# Mutational analysis of a minibinder designed against a death-on-curing family toxin

The target is a death-on-curing family toxin from a type II toxin-antitoxin system of Alphaproteobacteria, and the binder is a 94-residue minibinder. All structures and effects described here are predictions from modelling, and none has been checked by experiment.

Target sequence: MTRPKWLPEWLVYEVHEDQIAEHGGAAGVRDAGLLDSALARPLNAFAYGVEDIFDLAALYAAGVVKNHPFVDGNKRTGFILSELFLNANGWSLDAADDDVIASVLLLAGGEWDEQNYAAWLRENASRTAA

Starting binder sequence: RRLRARARYDGRGHYEVEAFIDDDVVRVDVDVPRNFPPGRSVSAMAESDRGRVIVVVFLNDSSPSLTLFIYLEADDERYVAQVDGNRATLRRAR

Co-folded model of the target and the binder:
């Protein structure tokens, strides 16, 4: 697969709103420019030759988690986007729930960079049928 | 255009979601793991030449229930639904 299926921006806004409604926290975008920048990271990386689906998924997560574009829910949203991107591109994440939480906290705390997170995704994903 | 969606839960951690785009059907299956901690989600996606269906499931912190959202994109139109029973009423996304 040489052309990734990207997540549309409208989906990101809607998913964030819905996870805030379900889990609490303050709604809204804190900085729209930082959100645009976060969502541009995987597309820009692809334009410069990054084709690995797990590397691109990790950029979705890292962009949101590290840029903190939303008032709340950046960690949860970042994870959801990385999983959605994997799903869109033929991969299912199958990780223990405690490992999911730990991975996102390591990324948010800076103990993991995008490459560490991508490696974790790769270790815990399997191809979906069709 | 006729757009409808529905979800069926099997009682054992599996959702079957169908989006109807005119006479076409896009189907998404989602499995929800057992020990599903608060704040965790699971998602799945399916696509046809007519549209894309994304499903996200959240665990409710305050009760042992799941909340399921359907996100539908068809011909640049965008819809969202929260599932109520087996039914999902689509609203136009912003």
């Amino acid at each position: 697969m040489t052309r990734p299926k990207w997540l549309p921006e409208w989906l990101v806004y809607e998913v964030h709103e819905d996870q805030i409604a379900e889990h609490g926290g303050a709604a809204g975008v804190r900085d729209a420019g930082l959100l645009d920048s976060a969502l541009a990271r995987p597309l820009n990386a692809f334009a410069y030759g990054v084709e690995d689906i797990f590397d691109l998924a990790a950029l979705y997560a890292a962009g949101v988690v590290k840029n903190h574009p939303f008032v709340d829910g950046n960690k949860r949203t970042g994870f959801i986007l990385s999983e959605l991107f994997l799903n869109a591109n033929g991969w299912s994440l199958d990780a223990a729930d405690d490992d999911v939480i730990a991975s996102v906290l390591l990324l948010a705390g800076g103990e993991w960079d995008e490459q560490n997170y991508a490696a974790w995704l790769r270790e815990n994903a399997s191809r979906t049928a069709a | 255009r006729r757009l409808r969606a529905r979800a069926r839960y099997d009682g054992r951690g599996h959702y079957e979601v169908e989006a109807f785009i005119d006479d076409d059907v896009v189907r998404v299956d989602v499995d929800v793991p057992r020990n599903f901690p608060p704040g965790r989600s699971v998602s799945a996606m399916a696509e046809s030449d007519r549209g894309r269906v994304i499903v996200v499931v959240f665990l409710n912190d305050s009760s042992p229930s799941l909340t399921l959202f359907i996100y539908l994109e068809a011909d640049d139109e965008r819809y969202v639904a929260q599932v109520d029973g087996n039914r999902a009423t689509l609203r136009r996304a912003r």

The site is largely helical. One stretch of the target presents W10, L11 and V15 alongside the acidic E14, E17, D18 and E22. Another contributes F79, I80, E83, L84 and N87, with D97 and V100 nearby. The binder meets this surface with its strands and loops. Mutations are always in the binder, and each mutant is compared with the template, meaning the best design up to that point.

## 1. R40Q, L59A and R91K

Binder loop residue R40 packs against target F79 and V100 and forms salt bridges with E83 and D97. L59, also in a loop, grazes target H23, while R91 on strand 8 pairs with target E14.

The mutant scores far below the starting design and cannot be placed reliably on the target. Losing the charge of R40 between two carboxylates is a plausible cause, although the three mutations cannot be separated.

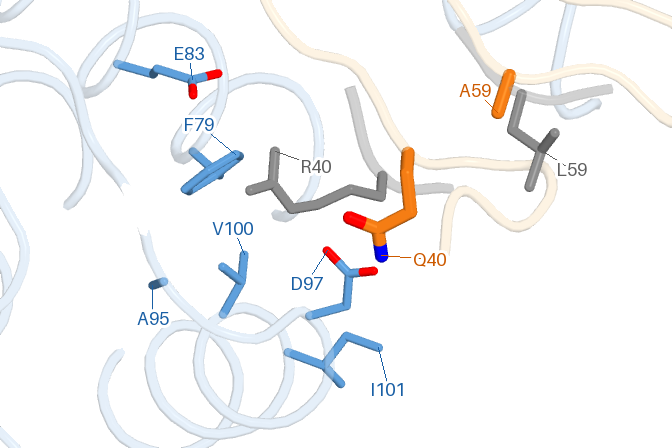
R40Q and L59A near target F79, E83, D97 and V100, with old side chains in gray, new ones in orange and target residues in blue. In every panel, a dashed line is a polar contact in that particular model; only those that persist from model to model count as bonds in the text.

## 2. P37L, E47D and E73F

Loop residue P37 rests on target D97. E47 on strand 4 forms a salt bridge with target K5, and E73 on strand 6 packs against target W10 and hydrogen-bonds to it.

Computed binding goes down, and the binding mode becomes uncertain. The shorter aspartate may reach K5 less easily, and phenylalanine cannot keep the hydrogen bond to W10, but neither change is tested alone.

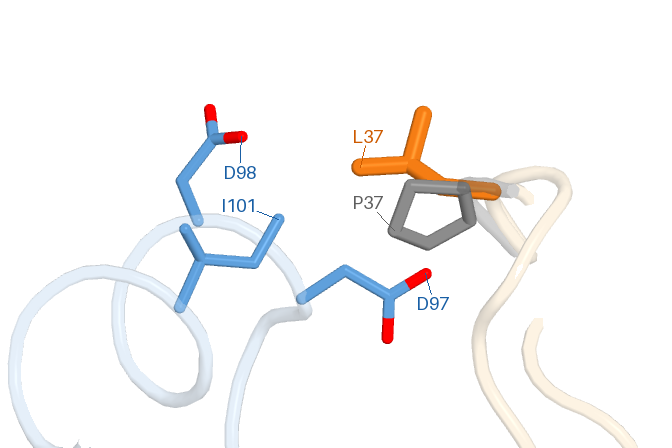
P37L beside target D97, D98 and I101.

## 3. G39Y, R40M and V80Y

G39 lies in a loop at the margin of target H23 and R76, next to R40 and its salt bridges to target E83 and D97. V80 on strand 7 packs against target E14.

This mutant ranks far worse, with no dependable bound structure. Methionine preserves much of arginine's length but none of its charge, which again suggests a role for R40. The added bulk of the tyrosines could also contribute.

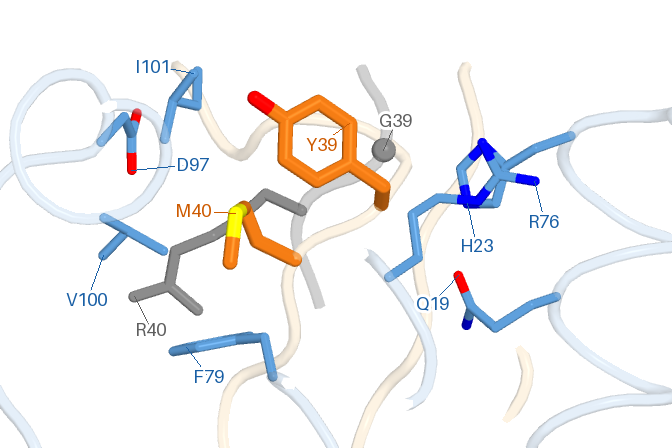
R40M and G39Y among target H23, R76, F79, D97 and V100.

## 4. M45N

M45 on strand 4 packs against target A88. Replacing it with asparagine sends computed binding sharply down, and no well-defined complex emerges. A short polar side chain probably cannot replace the nonpolar contact in this particular arrangement of the interface.

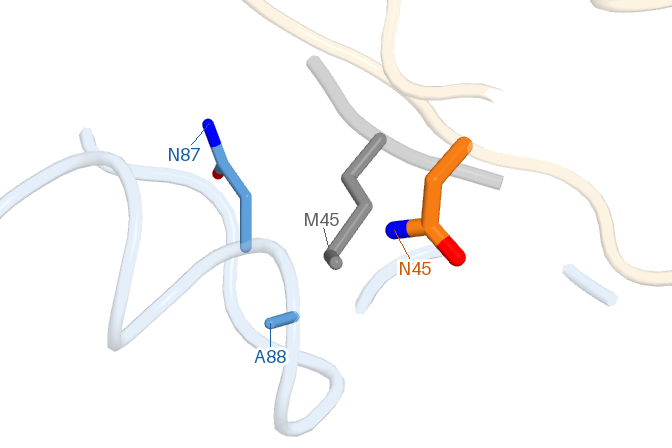
M45N beside target N87 and A88.

## 5. F58Y

F58 on strand 5 is surrounded by target D18, Q19, E22, H23 and I80. The tyrosine mutant scores below the template, and its position on the target is uncertain. Since the only addition is a hydroxyl group, the ring may sit where there is little spare room or no suitable hydrogen-bonding partner.

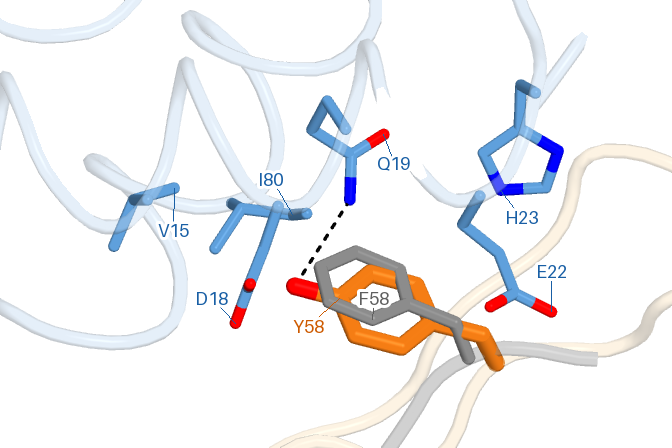
F58Y among target V15, D18, Q19, E22, H23 and I80.

## 6. F36E

Loop residue F36 makes only a glancing contact with target D97. With glutamate here, the design ranks worse and lacks a reliable docking arrangement. Repulsion from D97 is one possibility, and a change in the loop's shape is another.

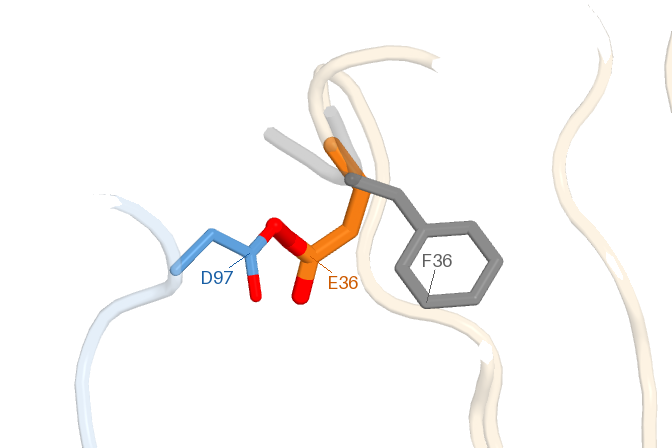
F36E near target D97.

## 7. S43P, M45N and I54S

Loop residue S43 packs against target L84 and hydrogen-bonds to N87 through both its backbone and its side chain. M45 contacts target A88, and I54 on strand 5 contacts target L11.

The triple mutant scores above the starting design and becomes the template. The binder repositions, and none of the new residues holds a persistent target contact. Binder R40 now packs against target E83 and hydrogen-bonds to the backbone of target L93 and A95. Packing is lost between binder P37, R40 and S41 and target D97, V100 and I80, respectively.

The gain may come from this reseating, perhaps aided by proline stiffening the loop, but no single mutation can be credited. M45N, very costly alone, is evidently tolerated in this combination.

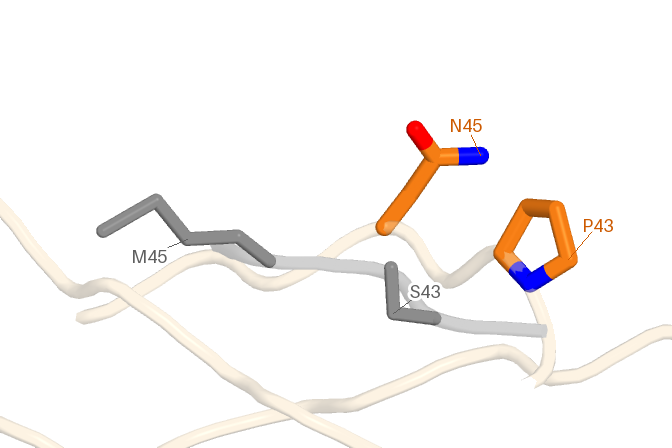
S43P and M45N, with no target residue close enough to be drawn.

## 8. Q82E

Q82 on strand 7 lies just within reach of target D18. The glutamate mutant ranks far worse than the new template. Its carboxylate sits close to that of D18, so the likely cause is repulsion from this acidic face of the target.

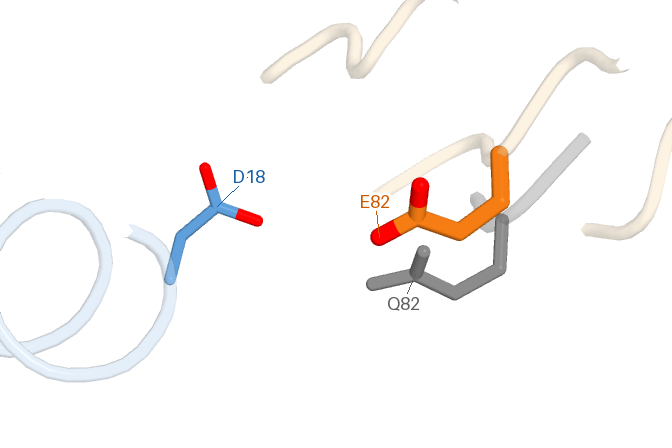
Q82E beside target D18.

## 9. G39Y

In the current template, G39 lightly brushes target Q19, H23 and I80. Tyrosine, now introduced alone, leaves computed binding essentially unchanged, and the template is kept.

Y39 packs against target R76, F79, V100, I101 and V104 and makes a backbone hydrogen bond to R76. As the binder shifts, its P43 and N45 gain contacts, but R40 loses its packing on target F79 and E83, and S41 loses a hydrogen bond to target N87. Gains and losses appear to cancel.

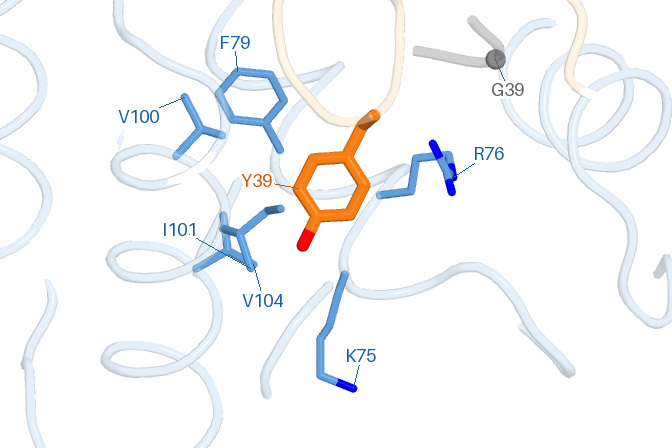
G39Y among target R76, F79, V100, I101 and V104.

## 10. D61N

Loop residue D61 hydrogen-bonds to target H23 and, through its backbone, to target E22, whose negative charge lies close to its own. The asparagine mutant scores level with the template and is not carried forward.

N61 keeps both bonds, removes the charge conflict and adds a bond to the E22 backbone. Elsewhere, the salt bridge from binder R94 to target E17 disappears, which may offset the local benefit.

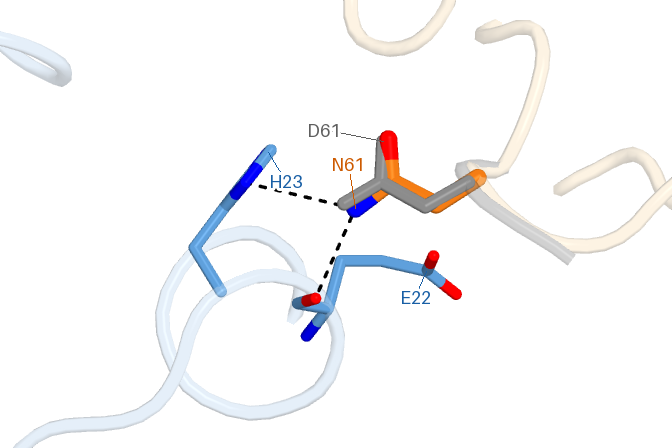
D61N beside target E22 and H23.

## 11. F36L, P43S and R92E

Loop residues F36 and P43 and strand 8 residue R92 have no lasting target contacts in the template. Changing them together, which restores the original serine at 43, makes computed binding go down.

S43 hydrogen-bonds to target E83 and packs against L84, L36 grazes target D97, and E92 makes no stable contact. The binder moves, bringing its P37 and R40 against target D97, but R40 gives up its salt bridge to target E83 and its bond to the L93 backbone. Those losses may matter, though they cannot be traced to one mutation.

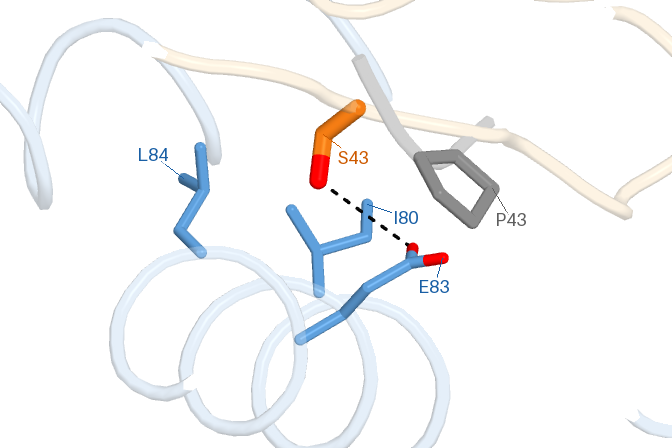
P43S near target I80, E83 and L84.

## 12. V80Q

V80 on strand 7 is only in marginal contact with target E14 in this template. The glutamine mutant scores far below it and yields no trustworthy complex. So faint a contact does not explain the drop. Valine is compact and favors strands, and both replacements tried here are larger, so local fit or strand stability may be involved.

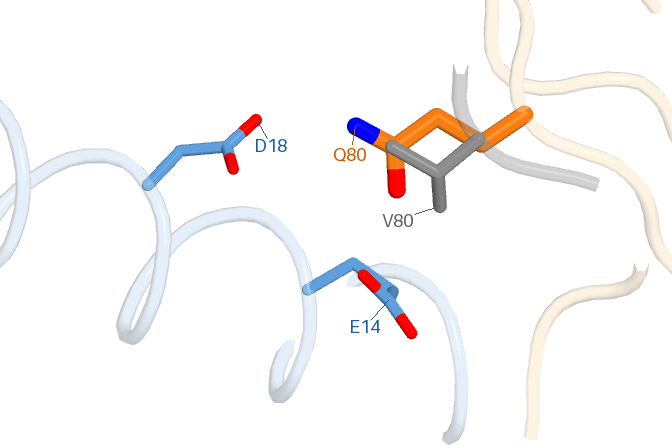
V80Q near target E14 and D18.

## 13. F58L, Q82D and A93D

F58 now packs against the nonpolar target residues V15, I80 and L84. Q82 borders target D18, and loop residue A93 lies against target W10 and E14.

Computed binding falls steeply, and the binder's placement is unresolved. Both aspartates bring negative charge toward an acidic helix, echoing Q82E, while leucine offers less packing surface than phenylalanine. Any of these could contribute.

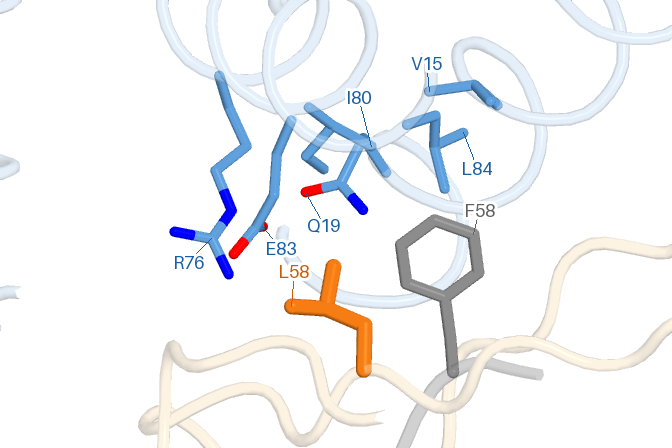
F58L among target V15, Q19, I80 and L84.

## 14. N60H

Loop residue N60 packs against target E22. With histidine in its place, the design ranks far worse.

H60 hydrogen-bonds to E22, but the binder shifts. Its F58 leaves target V15 and L84 for the polar Q19, and its V80 settles against target E14. The new bond may not compensate for the disturbed nonpolar packing, although the contacts only partly explain a loss this large.

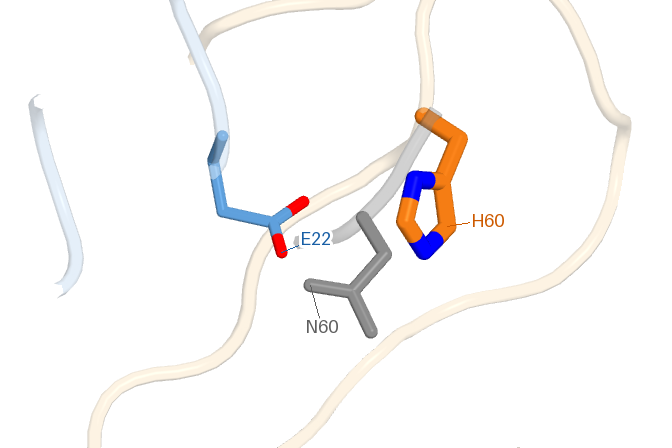
N60H beside target E22.

## 15. Q82R

Q82, at the edge of target D18, is here replaced by arginine. Computed binding goes up, and the mutant becomes the template.

R82 forms a salt bridge with target E22, and binder R94 gains another with target E14. A long, positively charged side chain appears to complement this acidic helix, consistent with the large losses in both mutants that carry an acid at 82.

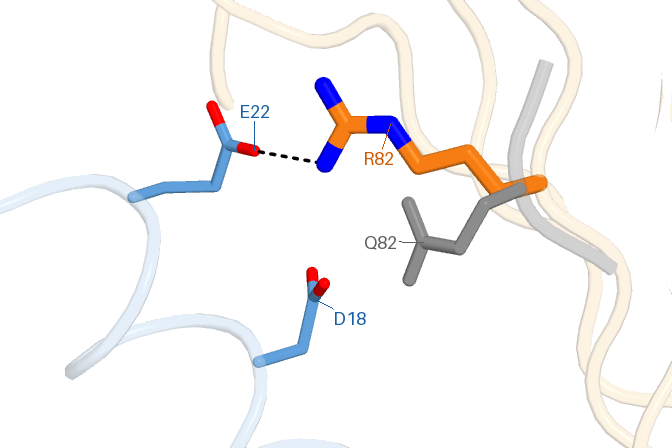
Q82R near target D18 and E22.

## 16. R8E

R8 on strand 1 has no sustained contact with the target. Reversing its charge leaves the ranking about where it was, and the template stands. E8 also stays clear of the target, suggesting that charge matters little this far from the interface.

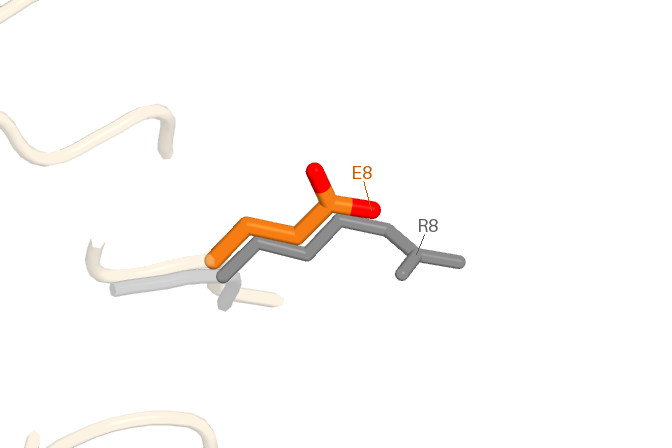
R8E, with no target residue close enough to be drawn.

## 17. P38R

Loop residue P38 skims target D97. The arginine mutant ranks better and is adopted as the template.

R38 itself finds no consistent partner, but the binder shifts. The backbone of its G39 now hydrogen-bonds to target H23, and S41 bonds to target Q19 and H23. Meanwhile R40 loses its packing on target F79 and E83 and its bond to the A95 backbone. The benefit seems indirect: removing proline may free the loop to make these bonds, and added positive charge may suit the acidic surroundings.

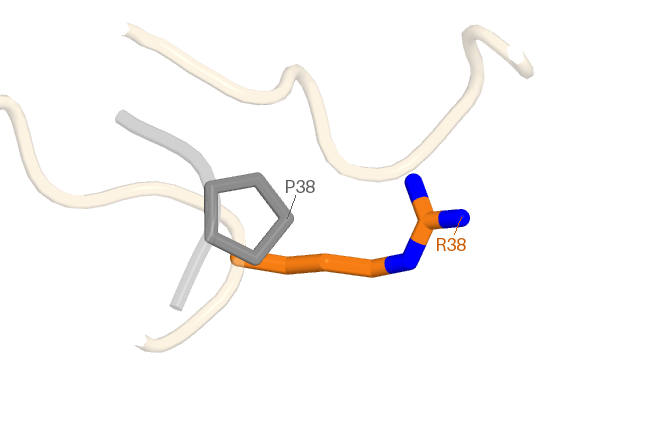
P38R, with no target residue close enough to be drawn.

## 18. R52Q, Y71F and R78Y

R52 on strand 5 hydrogen-bonds to the backbone of target W6. Y71 on strand 6 packs against target W10, L11, E14, V15 and D18 and hydrogen-bonds to D18. R78 on strand 7 lies against target W10.

The mutant scores far below the template, with no credible bound arrangement, and is dropped. It removes both the hydroxyl that bonds to D18 and two positive charges, but their separate costs are unknown.

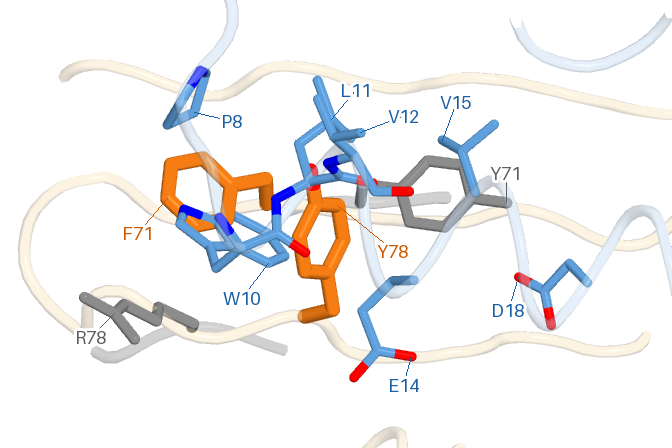
Y71F and R78Y near target W10, L11, E14, V15 and D18.

## The best design and what the target favors

The best design is mutant 17, which carries P38R, S43P, M45N, I54S and Q82R. It ranks far better than the starting design, and its interface is predicted with confidence.

Final binder sequence: RRLRARARYDGRGHYEVEAFIDDDVVRVDVDVPRNFPRGRSVPANAESDRGRVSVVVFLNDSSPSLTLFIYLEADDERYVARVDGNRATLRRAR

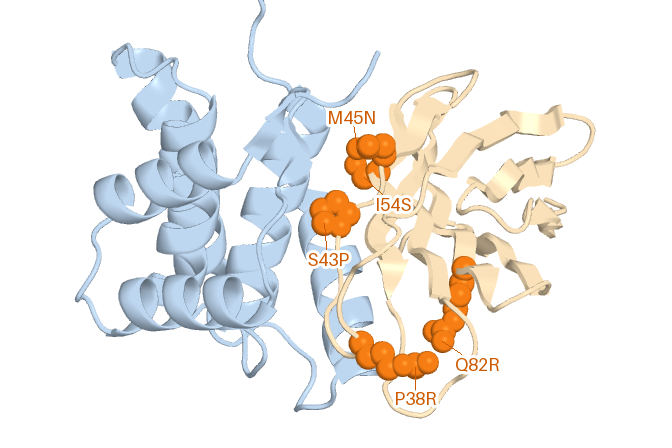
The final complex, with the target in pale blue, the binder in pale orange and side chains that differ from the start as orange spheres.

The predictions favor positive side chains facing the target's carboxylates. Binder R82 pairs with target E22, R91 with E14, R94 with E17, and R40 with E83 and D97. The evidence is most direct at 82, since R40 and R91 are only changed alongside other residues and R94 is never changed.

The modelled interface also relies on close packing. Binder Y71 covers the target helix from W10 to D18 and hydrogen-bonds to D18, while F58 and F69 lie against target E22. Phenylalanine is preferred over tyrosine at 58, and compact valine over glutamine at 80. Binder P43 and V56 cover target I80 and L84. Hydrogen bonds complete the site, from binder G39 and S41 to target H23, N45 to target N87, and R52 to the target W6 backbone.

The predictions argue against acidic residues near target D18, larger side chains at binder positions 60 and 80, and asparagine at 45 without its accompanying mutations. They favor keeping R40 and Y71, and reward added contacts mainly when the rest of the interface stays well seated.